# Substitutions in an antibody Fv modelled against bacterial 50S ribosomal protein L30

Target, 50S ribosomal protein L30 (residues unprefixed): MELRRGRRRRVASKKLKLQLTRSLIGLSPKQEATVRALGLRHINQVVVHEDTATIRGMIAKVPHVLRVNHEA

Starting Fv (heavy chain H: and light chain L:, each numbered sequentially): VH: EVQLLESGGGLVQPGGSLRLSCAASGFTFEDHEMNWVRQAPGKGLEWVSSIDNDGGSTYYADSLKGRFTISRDNSKNTLYLQMNSLRAEDTAVYYCARQHVLSFGIWGQGTLVTVSS VL: QSVLTQPPSASGTPGQRVTISCTGTSSDVGDLDFVSWYQQLPGTAPKLLIYGSEFRPSGVPNRFSGSKSGTSASLAISGLRSEDFADYYCGTELPKSDTWVFGGGTRLEIK

The two are predicted to dock like this:
Amino acid sequence: MELRRGRRRRVASKKLKLQLTRSLIGLSPKQEATVRALGLRHINQVVVHEDTATIRGMIAKVPHVLRVNHEA
Amino acid sequence: EVQLLESGGGLVQPGGSLRLSCAASGFTFEDHEMNWVRQAPGKGLEWVSSIDNDGGSTYYADSLKGRFTISRDNSKNTLYLQMNSLRAEDTAVYYCARQHVLSFGIWGQGTLVTVSS
Amino acid sequence: QSVLTQPPSASGTPGQRVTISCTGTSSDVGDLDFVSWYQQLPGTAPKLLIYGSEFRPSGVPNRFSGSKSGTSASLAISGLRSEDFADYYCGTELPKSDTWVFGGGTRLEIK
């Protein structure tokens, strides 16, 4: 059996689907700015981003108000 | 190729109205927050308005005093700016811009609006 | 009379480095976490150079860099070239209102 080097060859660029699941009330000013930078303005809004280190870093700052799904 | 193409500019008298359009192509329009930015001749950039990707939230520069309305039709990949009660100081090139991470990453070439008697 | 202040002009010689400042003049601008920089060549639409105060979009040369400190952000251009003659604008969202402002612009001349 010949294994692809799939661990080192990623599938074509993935996208991240983000949903704002909670109110921004109680977030620090920097956390709120991060949510706005992701393009989220209201609860249940959904946005799509390229899966990049910059986007992942922003998600990591506010994981408790987001639902994150990968899209192929 | 990602493109934004503005239209609807022209000469209008003070107090008049115009509707600007921005046709988007080459990307999934409904995934992106969109903006209007204007530039008076020989002057700097001035943000006008924004609308989120699904149209649920809109924002306006305070200087507009409720005279302009941003909207979008995601089924037609088109952004709009309805401009009412136009004044001489509204004379500018109006740019359509696609937003990414609190920045304007893709711009159209602009459409000129001239408000003059 | 922008809430973001830029010098109206800057100059440099080919191969050198220049910095352009963008300073918040009001508490409304916050701590400048998400400044963006734009290049406008004569007769053209603006082009994004820097977002998030320090990140370059794909296709922007690494001789363009952004930083911030306190209430000020900076665009640095190293290895200056004649094609860098342009107007440069900073921009930011005002966090309380979700509205936007631009600096007044800086005309960069290459001598």

All structures and effects on binding described here came from computational prediction, not from laboratory measurement.

## 1. H:p.Asn53Gln

The H:p.Asn53Gln variant showed greatly reduced predicted binding relative to the template, the best design so far and here the starting Fv. In CDR-H2, H:Asn53 had hydrogen-bonded to Gln45 and the backbone of Val46 on a target strand. The variant could not be placed reliably. Glutamine's extra methylene may have carried the amide past these partners.

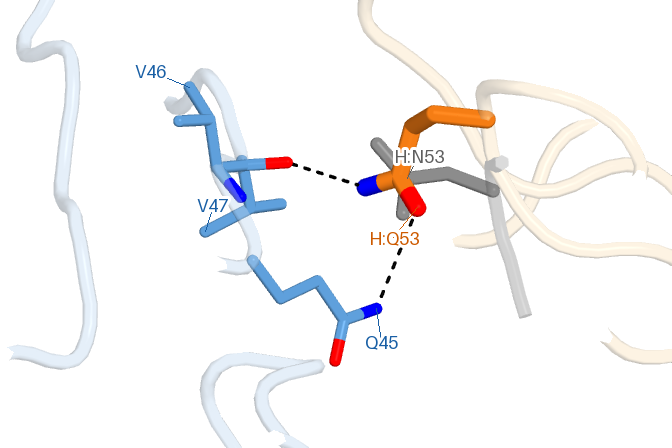
H:p.Asn53Gln near Gln45, Val46 and Val47, with the old side chain gray, the new one orange and target residues blue. The close-ups each come from a single predicted structure, whose polar contacts are dashed; the discussion ignores those that don't recur across predictions.

## 2. L:p.Phe34Trp

The L:p.Phe34Trp variant's predicted affinity was maintained. L:Phe34 in CDR-L1 lay against the helical residues Ala33 and Ala37, whereas tryptophan touched only Ala37. The larger ring apparently fitted without adding useful contact, and phenylalanine was kept.

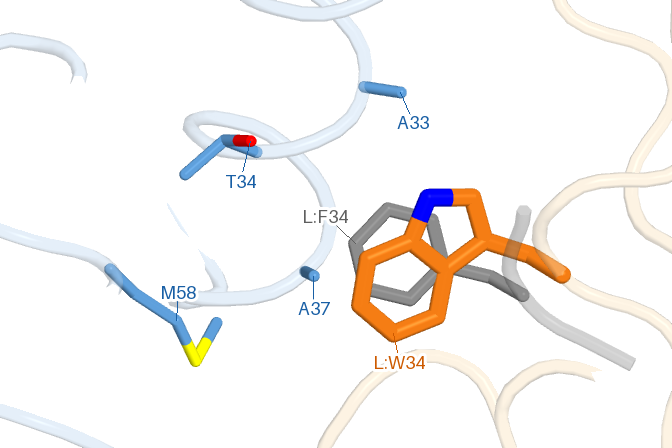
L:p.Phe34Trp with Ala33, Thr34, Ala37 and Met58.

## 3. H:p.Leu102Ile

Placed in the template, H:p.Leu102Ile appeared unfavorable to predicted binding. H:Leu102 in CDR-H3 had rested on Arg36 and Ala37, but the isoleucine variant gave no dependable model of the complex. The two residues are isomers, so shape may have mattered, although the contacts did not reveal how.

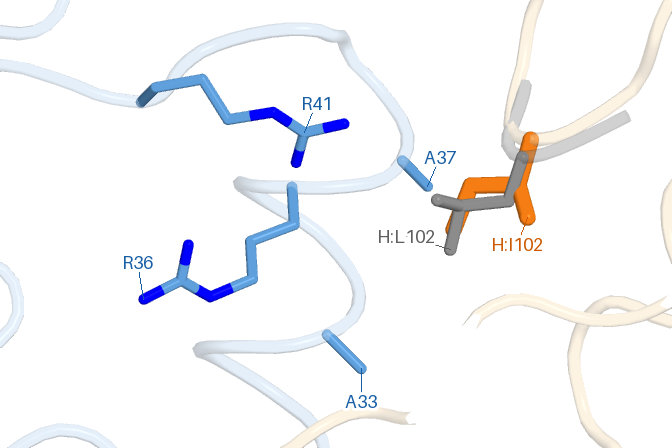
H:p.Leu102Ile with Ala33, Arg36, Ala37 and Arg41.

## 4. H:p.Asp52Val + L:p.Asp33Glu

Once H:p.Asp52Val + L:p.Asp33Glu was introduced, the binder was predicted to grip the target far more loosely than the template did. H:Asp52 in CDR-H2 had hydrogen-bonded to His42, and L:Asp33 in CDR-L1 had formed a salt bridge with Lys30. The variant's binding mode was uncertain. Valine's side chain cannot hydrogen-bond and glutamate moves the charge outward, but the loss could not be assigned to either.

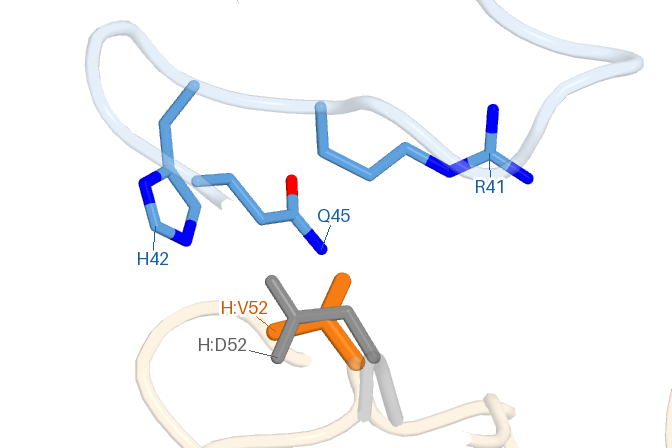
H:p.Asp52Val with Arg41, His42 and Gln45, the variant superposed on the template's pose.

## 5. H:p.Asp52Glu + L:p.Asp33Ser

The H:p.Asp52Glu + L:p.Asp33Ser substitutions left the modelled hold on the target neither tighter nor looser. H:Glu52 kept the hydrogen bond to His42, added another to Gln45 and formed a salt bridge with Arg41. L:Ser33 gave up Lys30 and found no steady partner. Elsewhere, H:Val101 reached Ala37 and the L:Pro95 backbone hydrogen-bonded to Arg36. Gains and losses may have balanced, or both may have been small. Neither substitution was retained.

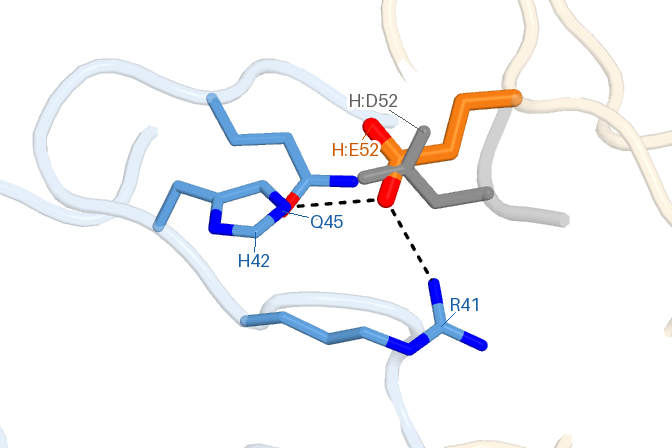
H:p.Asp52Glu with Arg41, His42 and Gln45.

## 6. L:p.Asp33Gly

The binder bearing L:p.Asp33Gly was predicted to engage the target much less tightly than the template. Glycine removed the carboxylate that paired with Lys30, and no reliable placement emerged. Serine had also lacked that charge in variant 5 without a net cost, so glycine's backbone flexibility, which could unsettle CDR-L1, was a likelier cause.

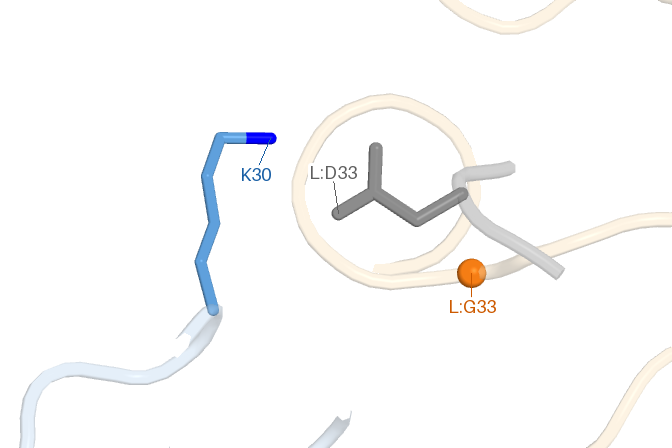
L:p.Asp33Gly with Lys30, the variant superposed on the template's pose.

## 7. H:p.Asp52Glu + H:p.Tyr59Glu

The H:p.Asp52Glu + H:p.Tyr59Glu variant showed reduced predicted binding. In the template, H:Asp52 bonded to His42 and H:Tyr59, also in CDR-H2, grazed Arg41. The variant's contacts could not be established. Because H:Glu52 had been tolerated in variant 5, losing the ring or crowding acids together may have been responsible, but H:p.Tyr59Glu was not examined alone.

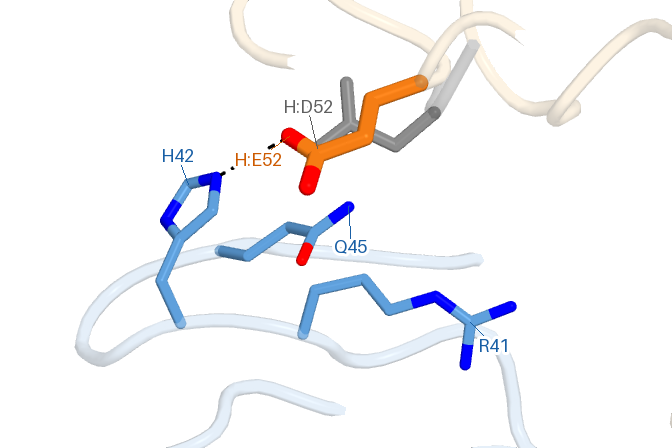
H:p.Asp52Glu with Arg41, His42 and Gln45.

## 8. L:p.Asp31Glu

The L:p.Asp31Glu variant's computed affinity decreased. L:Asp31 in CDR-L1 had formed a salt bridge with Lys30, and the glutamate variant did not settle into a trustworthy pose. As the charge was conserved, the site seemed to depend on aspartate's shorter reach or its effect on loop shape.

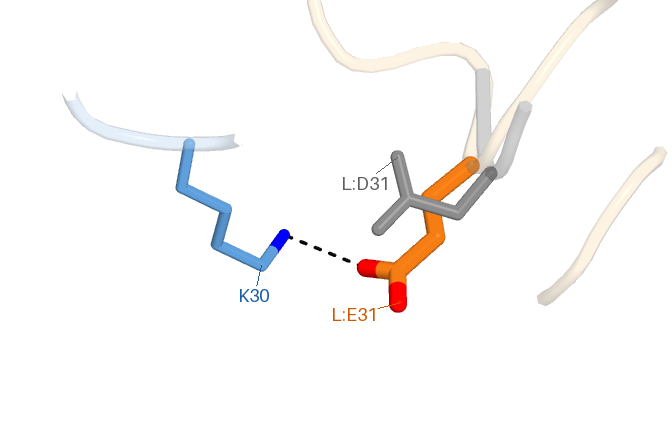
L:p.Asp31Glu with Lys30.

## 9. H:p.Asp31Tyr + L:p.Phe55Trp

In the template, H:p.Asp31Tyr + L:p.Phe55Trp appeared favorable to predicted binding. H:Asp31 in CDR-H1 had contacted only Val48, whereas tyrosine spread across the strand residues Lys17, Val46, Val47 and Val48 and hydrogen-bonded to Lys17. In CDR-L2, L:Phe55 had just brushed Thr54, whereas tryptophan lay against both Thr54 and Met58. Arg36 lost its contact with H:Leu102 and its salt bridge with L:Glu93.

The larger aromatic side chains plausibly buried more nonpolar surface, though their separate contributions were unresolved. This variant became the template.

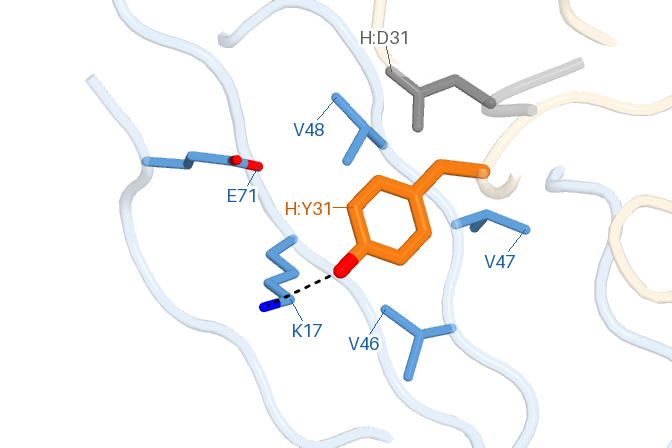
H:p.Asp31Tyr with Lys17, Val46, Val47, Val48 and Glu71.

## 10. H:p.Val101Ala

Once H:p.Val101Ala was made, the binder was expected to grip the target more loosely than the template did. H:Val101 in CDR-H3 had pressed against Met58, while alanine only skimmed Met58 and Ala37. H:Leu102 and L:Glu93 regained Arg36, but H:Tyr31 no longer packed against Lys17, Val46 or Val47. Valine's bulk may therefore have helped seat the heavy chain as well as covering Met58.

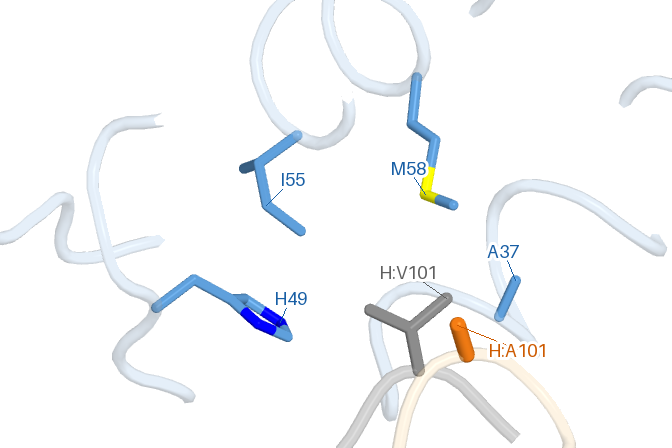
H:p.Val101Ala with Ala37, His49, Ile55 and Met58.

## 11. H:p.Leu102Val

The H:p.Leu102Val substitution had essentially no effect on the modelled hold on the target. Leucine contacted only Ala37 in this template, and valine did the same. Valine, like isoleucine, branches at the β-carbon, so branching alone could not explain variant 3, which also had a different template. Leucine was kept.

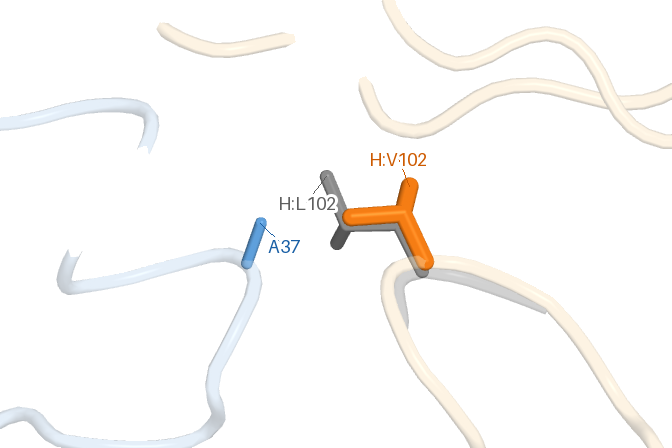
H:p.Leu102Val with Ala37.

## 12. H:p.Gly56Arg

The binder bearing H:p.Gly56Arg was predicted to engage the target more tightly than the template. H:Gly56 in CDR-H2 had scarcely reached His42, whereas arginine lay against this loop residue. No salt bridge appeared, suggesting that the benefit came from the long side chain covering the histidine. The substitution was carried forward.

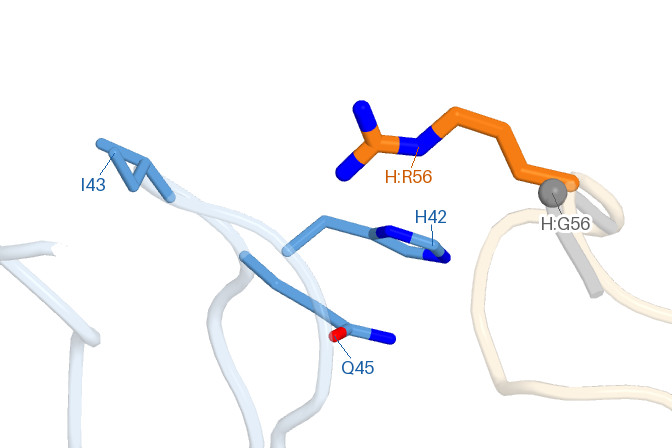
H:p.Gly56Arg with His42, Ile43 and Gln45.

## 13. H:p.Asn53Phe

The H:p.Asn53Phe variant showed sharply reduced predicted binding. Phenylalanine rested on Gln45 but could not replace asparagine's hydrogen bonds to that residue and the Val46 backbone. The contacts of H:Tyr31 with Val47 and H:Arg56 with His42 also disappeared, as did a hydrogen bond from H:Asp52 to Gln45. Together with variant 1, this suggested a need for both polarity and short length. H:Asn53 was retained.

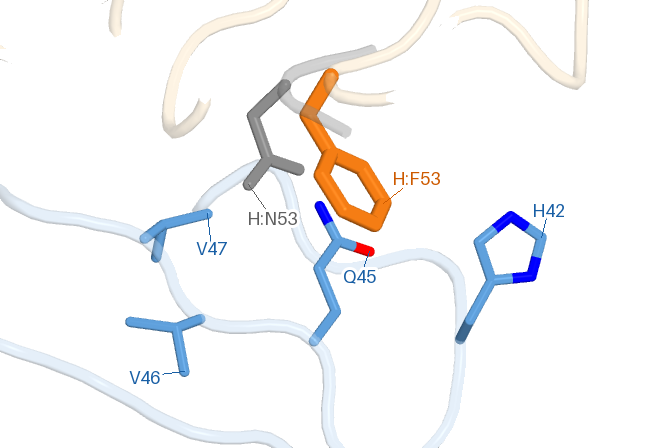
H:p.Asn53Phe with His42, Gln45, Val46 and Val47.

## 14. L:p.Asp33Ser

The L:p.Asp33Ser variant's predicted affinity was about the same as the template's. L:Asp33 made only marginal contact with Lys30 in this template, and serine had no persistent target contact. Consistent with variant 5, the charge appeared dispensable when a small polar side chain remained. The template was unchanged.

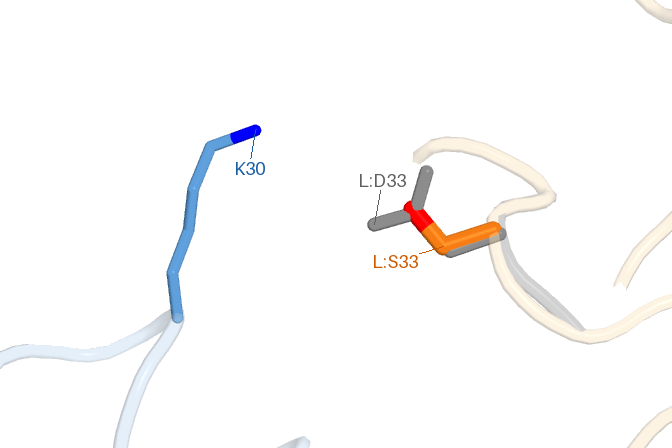
L:p.Asp33Ser with Lys30.

## 15. L:p.Glu93Trp

Introduced into the template, L:p.Glu93Trp appeared favorable to predicted binding. L:Glu93 in CDR-L3 had formed a salt bridge with Arg41, whereas tryptophan packed against Ala33 and Arg36. New salt bridges joined H:Glu33 to Arg36 and H:Asp52 to Arg41. H:Ser57 also met Arg41, while L:Phe34 lost a contact with Met58. The indole seemingly added helix coverage while heavy-chain acids took over the charge pairing. The substitution was retained.

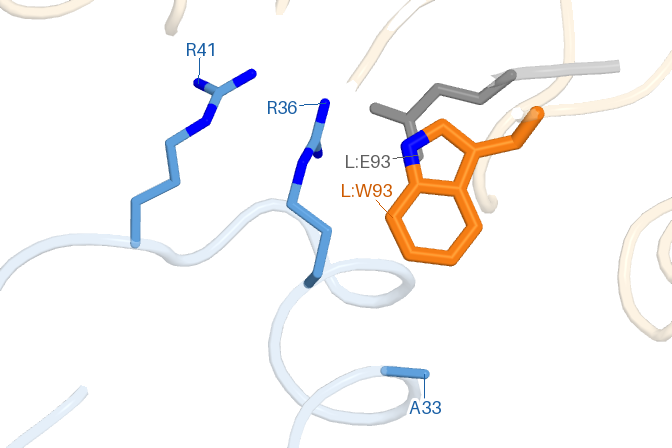
L:p.Glu93Trp with Ala33, Arg36 and Arg41.

## Final design and preferences of the target

The best design overall carried H:p.Asp31Tyr + H:p.Gly56Arg + L:p.Phe55Trp + L:p.Glu93Trp. Its predicted binding was far better than that of the starting Fv, and its interface was modelled with confidence.

Final Fv: VH: EVQLLESGGGLVQPGGSLRLSCAASGFTFEYHEMNWVRQAPGKGLEWVSSIDNDGRSTYYADSLKGRFTISRDNSKNTLYLQMNSLRAEDTAVYYCARQHVLSFGIWGQGTLVTVSS VL: QSVLTQPPSASGTPGQRVTISCTGTSSDVGDLDFVSWYQQLPGTAPKLLIYGSEWRPSGVPNRFSGSKSGTSASLAISGLRSEDFADYYCGTWLPKSDTWVFGGGTRLEIK

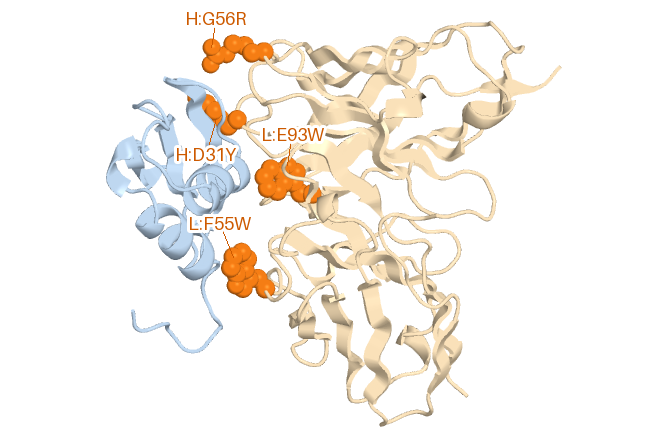
The final complex, with the target pale blue, the binder pale orange and side chains differing from the start as orange spheres.

The predictions favored broad side-chain coverage of the target. H:Tyr31 covered Lys17 and Val46 to Val48, and L:Trp55 covered Thr54 and Met58, although these two were assessed only together. L:Trp93 lay on Ala33 and Arg36, and H:Arg56 on His42. Between the aromatic sites, the models preferred valine to alanine at H:101 against Met58, and accepted leucine or valine at H:102 against Ala37.

Polar contacts completed the modelled interface. H:Asn53, bonded to Gln45 and the Val46 backbone, fared much better than either replacement. Arg36 and Arg41 were paired with H:Glu33 and L:Asp98, and Arg41 also with H:Asp52. Lys30 was paired with L:Asp31 and L:Asp33, the latter replaceable by serine.

The predictions disfavored longer or bulkier residues at H:53, glutamate at L:31, glycine at L:33 and, in the starting Fv, isoleucine at H:102. H:Val52 with L:Glu33, and H:Glu52 with H:Glu59, were unfavorable as pairs. Despite the target's basic surface, the models favored well-placed acids and close packing over simply adding negative charge.